Scientist: The target is a nucleoside 2-deoxyribosyltransferase from a marine sediment metagenome.

Target sequence: MNIYLAGRFSTGHRLRVIRRQLEDLGHVVTSTWLDESSSLSFEKLTDDERRRFAARDLVDVRRSQILALDLLLPPSRGGCEVEFGFALSSPRYKTTYIVGAPRNIFHFLAAKTFGTWEELICHVKKQTLQRQQ

Starting minibinder: MSERELGEAFAEFFSEEELEAWLRNLPRFFRRLEEMLKRIEAISDPEERERLLSEYRSFRASMEILRALLRYMVEKIKRKRS

Predicted starting complex, target first:
Amino acid sequence: MNIYLAGRFSTGHRLRVIRRQLEDLGHVVTSTWLDESSSLSFEKLTDDERRRFAARDLVDVRRSQILALDLLLPPSRGGCEVEFGFALSSPRYKTTYIVGAPRNIFHFLAAKTFGTWEELICHVKKQTLQRQQ
Amino acid sequence: MSERELGEAFAEFFSEEELEAWLRNLPRFFRRLEEMLKRIEAISDPEERERLLSEYRSFRASMEILRALLRYMVEKIKRKRS
């Protein structure tokens, strides 16, 4: 399955570990933002540059069947909510998951919330067997 | 990254028609958000109500950004082709 991992930039280390675990199970992680090499200059980006990065992330979400949003830490504003809403508003089926605690009432629109990444990985493993792929 | 390069990437992954379908679906999604707003407005505890209204406004603003971004992508795809 193609899976988009969403989260605040500071969770990148954790999500790169999760990506490896999902890839070991035969999944594809579409989140190219996890491979950004520059530390941060998001605060220094022009609005047009921010828009370009946001649009690129939406391409990655479009390519996925699952969006999993990491909320083990409070979200920073902006990108994650846009990506979450993009998945929820898709005219094509996309499954949205949350890991951690819903932080606002709209997070309860997700298909399922997990307390830990281990629970989500177990769930996706079960679904893969049931769905034939 | 140039705008043309970004438009070329968009065209590899999105059709103009697909993005426009997404844009046409957004009013339905906004109606779902309005239903949640009505539930927030019915909360009797004023502190909880105001907190959730703040969350609603923030999320709604993010969805307006999404709509603008989808329109931006359509425009870049069109310009790439013209």

All structures and binding effects here are computed, and would need experiments to confirm them.

The first variant is Y72Q, in the binder's third helix. What happens?

Colleague: Y72 hydrogen-bonds to the target's D48 and rests against its R51. Replacing it brings a large predicted loss, and the binder has no reliable pose. Glutamine can still hydrogen-bond, but probably cannot match the ring's reach and flat packing surface.

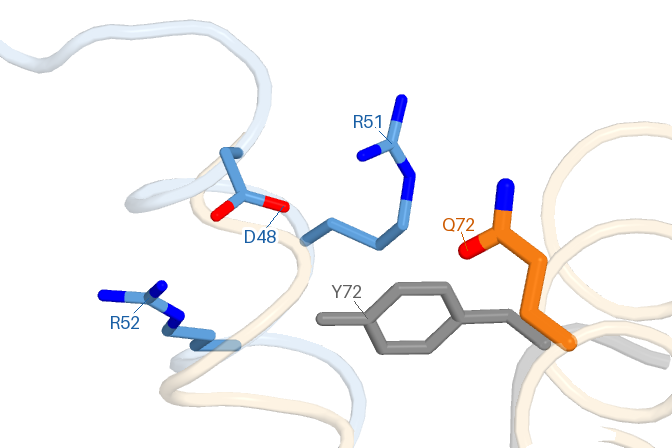
Y72Q overlaid on the earlier design's pose near D48, R51 and R52, with the old side chain gray, the new one orange and target residues blue. Here and below, any dashes link polar atoms that lie close in one sampled model; the description keeps to bonds found in a majority of the models.

Scientist: What about N25G, in helix 2?

Colleague: N25 hydrogen-bonds to the backbone of target S89. Predicted affinity falls steeply, again without a trustworthy pose. Glycine gives up that side-chain bond and may also loosen the helix.

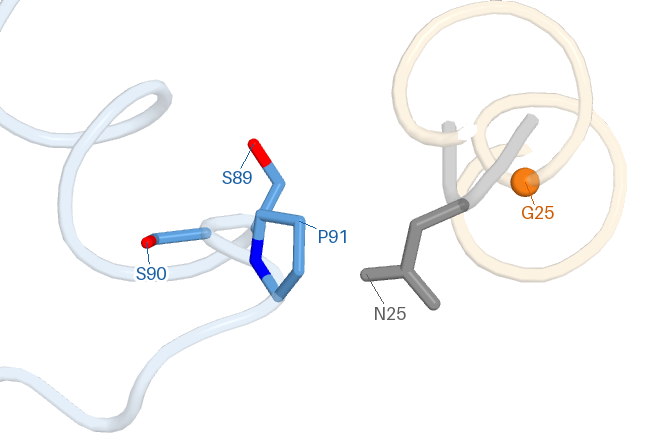
N25G beside target S89, S90 and P91.

Scientist: And S2Q with E18N?

Colleague: S2, in the opening loop, has no stable target contact, while E18 in helix 2 forms salt bridges with target R62 and R92. Predicted binding is weaker. Q2 finds no partner, N18 only grazes R62, and the binder's W22 and Y72 each lose a hydrogen bond. The missing negative charge is the likely cause, though the mutations come together.

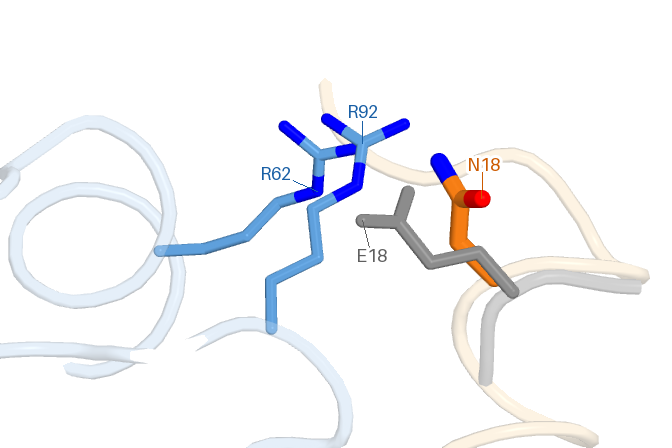
E18N near target R62 and R92.

Scientist: Suppose E18 becomes glutamine, in E18Q, together with E3R?

Colleague: E18 again starts with both salt bridges, and E3 in helix 1 just brushes target R52. This is a predicted loss. R3 now lies against R52, but Q18 hardly reaches R62. Both variants that neutralize E18 do worse, suggesting that the target's arginines favor an acidic partner.

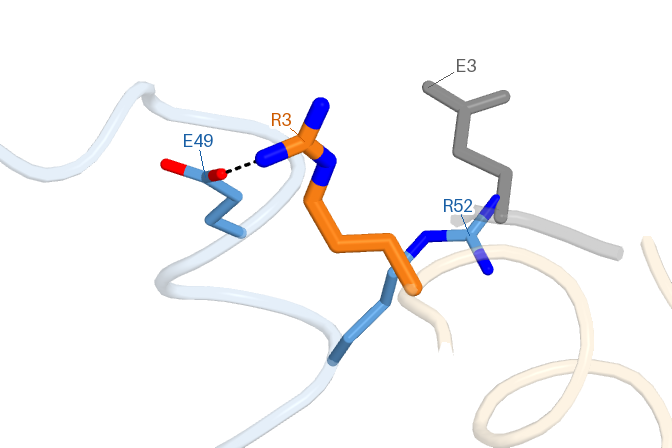
E3R near target E49 and R52, with the old binder overlaid on the new pose.

Scientist: How does R32Y fare?

Colleague: R32, in helix 2, makes only glancing contact with target L109. The mutation is predicted to be helpful, and this variant becomes the current lead. Y32 packs against target F106 and L109, and the binder's F29 also reaches L109. An aromatic ring plausibly suits this greasy patch better than a charged group.

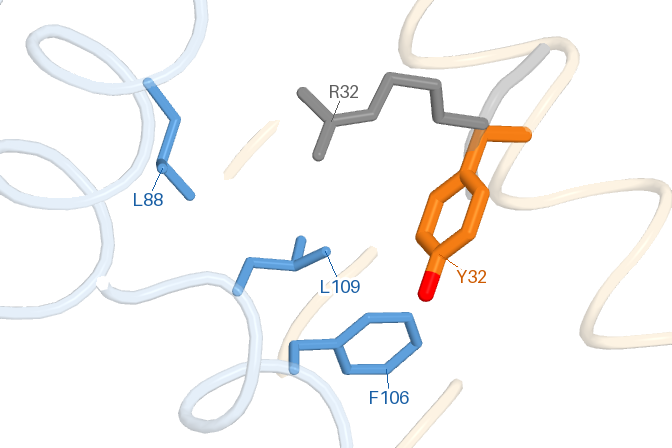
R32Y with target L88, F106 and L109.

Scientist: What does E55N do to the current lead?

Colleague: E55, in helix 3, leans on target N104 and hydrogen-bonds to the backbone of I105. Predicted affinity falls. N55 still touches N104, but the bond disappears, probably because the shorter side chain cannot span the gap.

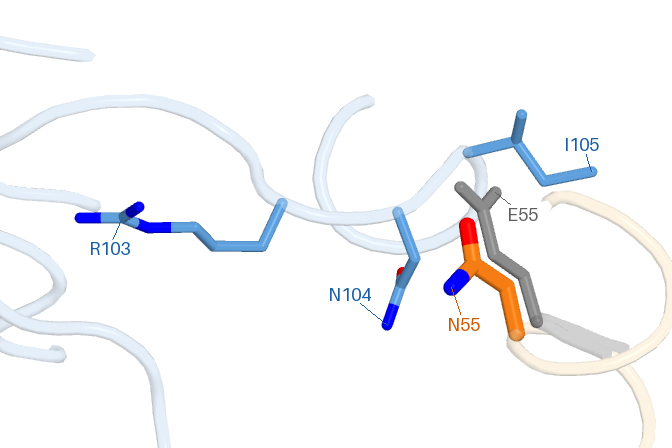
E55N alongside target R103, N104 and I105.

Scientist: What about M1W plus M36D?

Colleague: M1, at the binder's tip, skims target R52, and M36 in helix 2 sits against target F106. The pair is predicted to be very harmful, and no dependable pose emerges. Putting a charge against a hydrophobic ring is a plausible cause, but W1 could contribute.

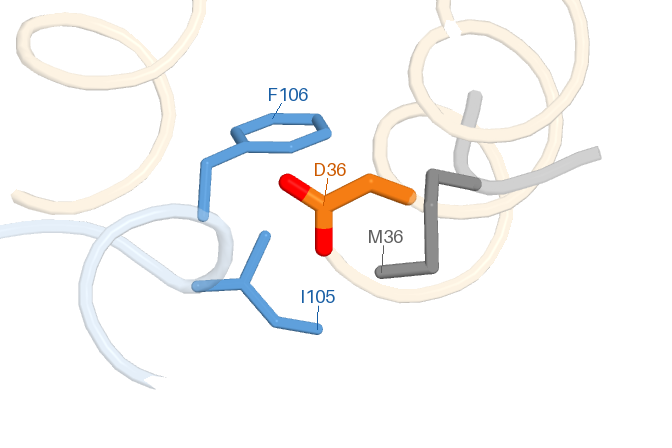
M36D near target I105 and F106.

Scientist: And W22F with N25S, both in helix 2?

Colleague: W22 touches the target's R62, F86, S89, S90, P91 and K94, with hydrogen bonds to F86 and S89. N25 bonds to the S89 backbone. Predicted binding is about unchanged, so the current lead stays. F22 keeps the packing on F86, S89, S90 and P91, while S25 only brushes S89 and P91. The hydrogen bonds seem dispensable here, so glycine's earlier effect at 25 may owe more to helix flexibility.

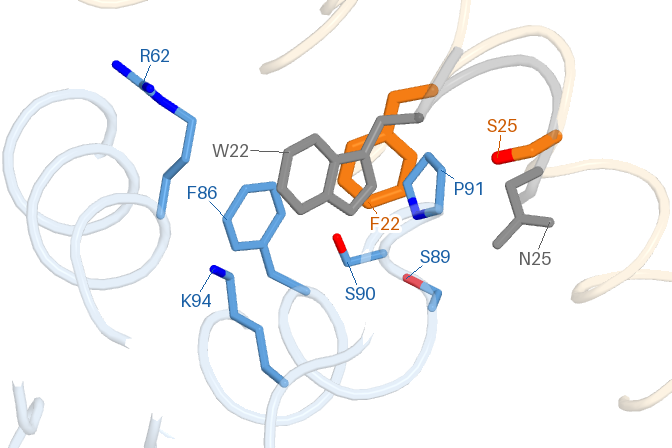
W22F and N25S among target R62, F86, S89, S90, P91 and K94.

Scientist: How about L70F, in helix 3?

Colleague: L70 nestles against target F86. The predicted loss is large. F70 touches both L58 and F86, but the binder's W22 loses its packing on R62 and S89 and its bond to the F86 backbone. The bigger ring may crowd this region, so an added contact need not help.

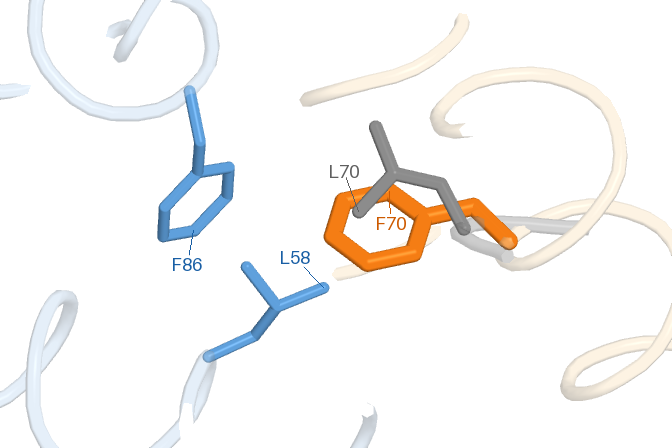
L70F next to target L58 and F86.

Scientist: And its neighbor, with L69Q?

Colleague: L69 covers target R51, A54 and L58. Predicted binding weakens. Q69 hydrogen-bonds to the R51 backbone but gives up the packing, apparently a poor trade on a largely nonpolar surface.

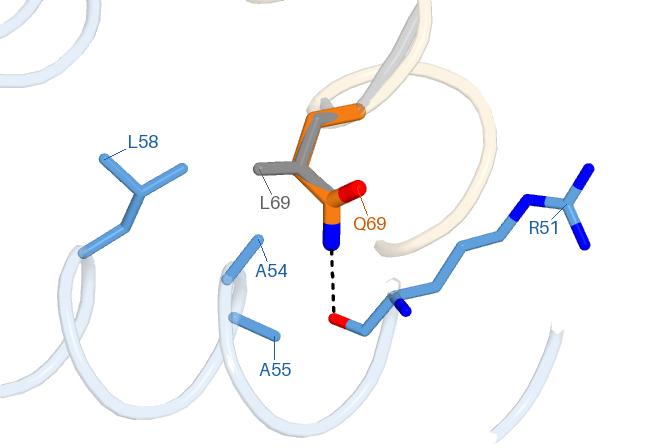
L69Q facing target R51, A54, A55 and L58.

Scientist: What comes of L6V with Y56N?

Colleague: L6 in helix 1 lies against target R52, and Y56 in helix 3 only lightly touches target F106 in the current lead. The pair is predicted to be harmless, with no real gain, and is not kept. V6 mostly withdraws from R52, while N56 packs on N104 and I105 and bonds to the I105 backbone. These changes may offset each other.

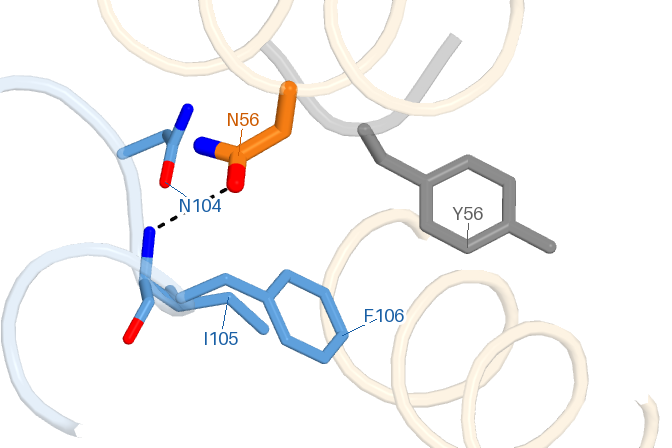
Y56N near target N104, I105 and F106.

Scientist: Does F10Y change anything?

Colleague: F10, in helix 1, rests on target A55. Predicted affinity holds about level, leaving the current lead in place. Y10 makes the same contact, and its hydroxyl seems to add nothing useful.

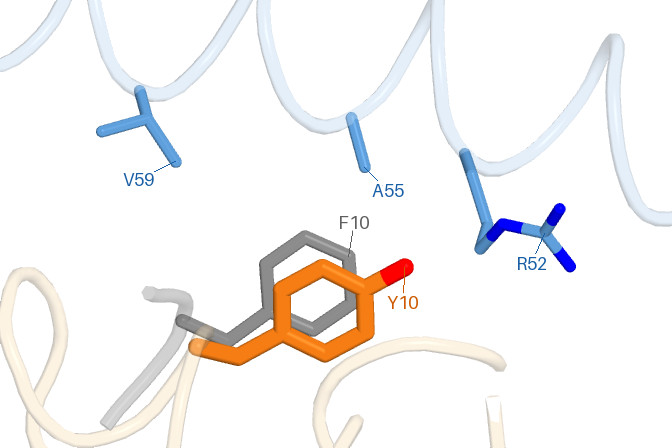
F10Y with target R52, A55 and V59.

Scientist: What about M36T and L52Y together?

Colleague: M36 contacts target F106, and the binder's L52, in helix 3, scarcely reaches target I105. This is a predicted gain, and both mutations enter the current lead. T36 keeps the F106 contact, while Y52 settles against I105. The larger ring may cover that hydrophobic residue better, although neither mutation appears alone.

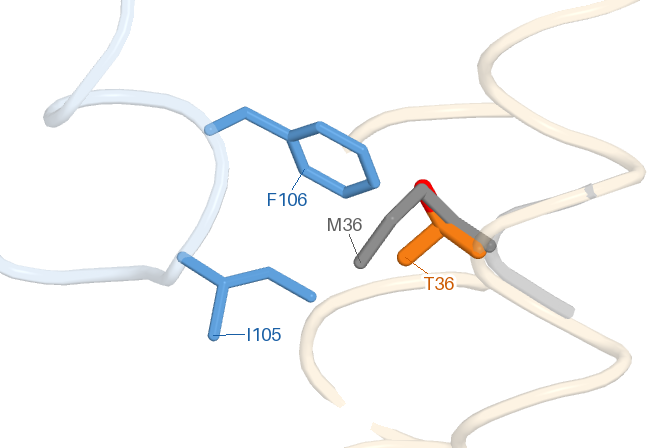
M36T beside target I105 and F106.

Scientist: And S62L with L69F, both in helix 3?

Colleague: The binder's S62 touches target E81, and L69 sits over R51, A54 and L58. Predicted binding is stronger, so both are carried forward. L62 spreads across target G78, E81 and V82, and F69 adds A55 to leucine's contacts. Larger nonpolar side chains probably fill the space over these helices better, but the credit cannot be divided between them.

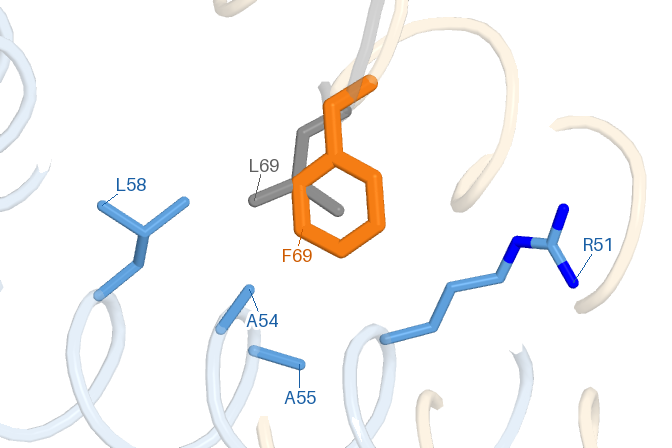
L69F against target R51, A54, A55 and L58.

Scientist: What if position 32 changes again, with Y32F?

Colleague: In the current lead, Y32 packs against target L109. There is little predicted change, and tyrosine stays. F32 touches F106 and L109, suggesting that the ring matters more than the hydroxyl.

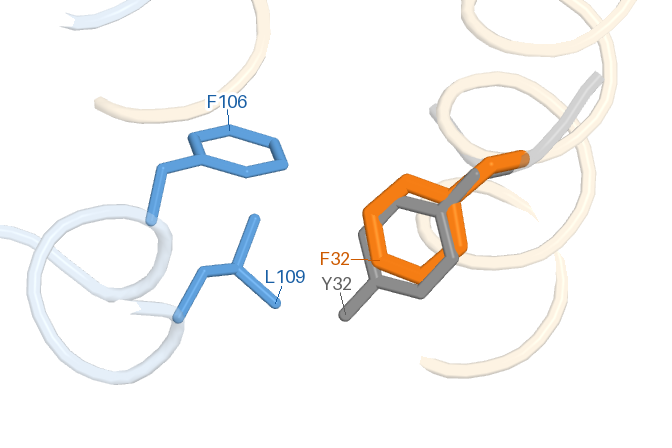
Y32F near target F106 and L109.

Scientist: How does L33I do, next door in helix 2?

Colleague: L33 presses against target F106. Predicted affinity drops sharply. I33 still touches F106, while contacts shift far away in the binder's first helix, at A9, F10 and F13. The local contacts do not explain the loss, though isoleucine's branching near the backbone might disturb helix packing.

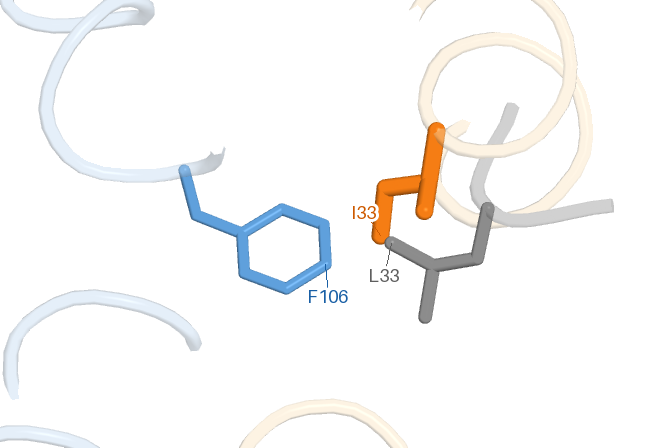
L33I beside target F106.

Scientist: And Y56T?

Colleague: The binder's Y56 now packs against target F106. Predicted binding is much weaker. T56 touches I105 instead, and helix 1 contacts shift again. Losing the ring may not be the whole reason, since asparagine is tolerated alongside L6V in an earlier lead. Threonine lacks asparagine's bond to the I105 backbone, and the surrounding residues have also changed.

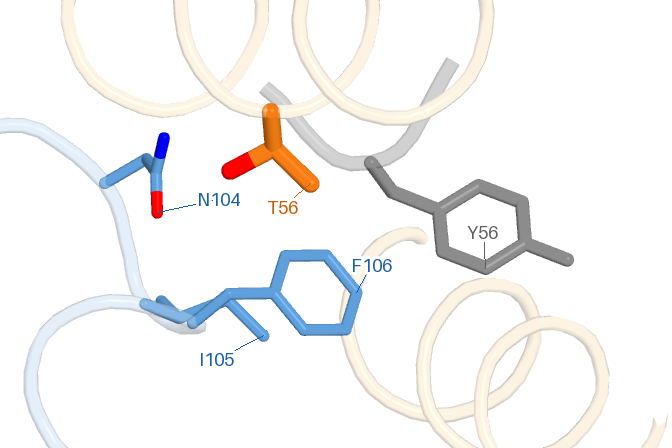
Y56T among target N104, I105 and F106.

Scientist: Which design comes out best overall?

Colleague: The one carrying R32Y, M36T, L52Y, S62L and L69F. It shows a large predicted gain over the start, with a confidently modelled interface.

Final sequence: MSERELGEAFAEFFSEEELEAWLRNLPRFFRYLEETLKRIEAISDPEERERYLSEYRSFRALMEILRAFLRYMVEKIKRKRS

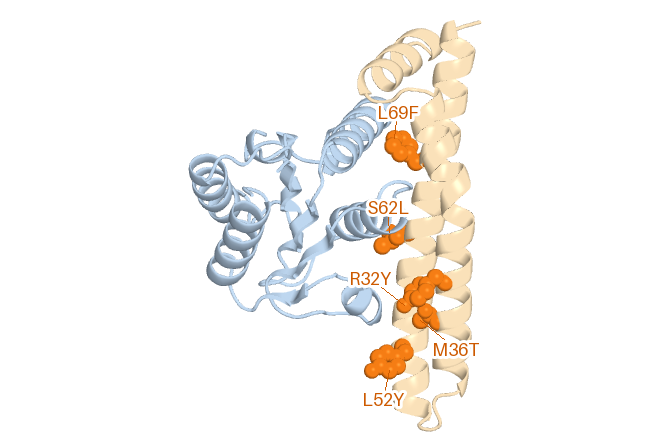
The whole final complex, with the target pale blue, the binder pale orange and side chains that differ from the start as orange spheres.

Scientist: So what does this target want from a binder?

Colleague: The predictions favor broad, well-fitted nonpolar contact. Around target I105, F106 and L109, that means an aromatic at binder position 32, leucine at 33, tyrosine at 56, and the T36 and Y52 pair. Across the target helices bearing A54, L58, V82 and F86, they favor L62 with F69, leucine at 70 and tyrosine at 72. Rings at 10 and 22 tolerate the aromatic swaps tried. Binder F14, F59 and L66 also carry packing, but are untested.

Among polar contacts, the predictions favor glutamate at 18 for the target's R62, and at 55 for its I105 backbone. They disfavor glycine at 25, glutamine at 69 or 72, phenylalanine at 70, isoleucine at 33, threonine at 56 and, less certainly, a negative charge at 36.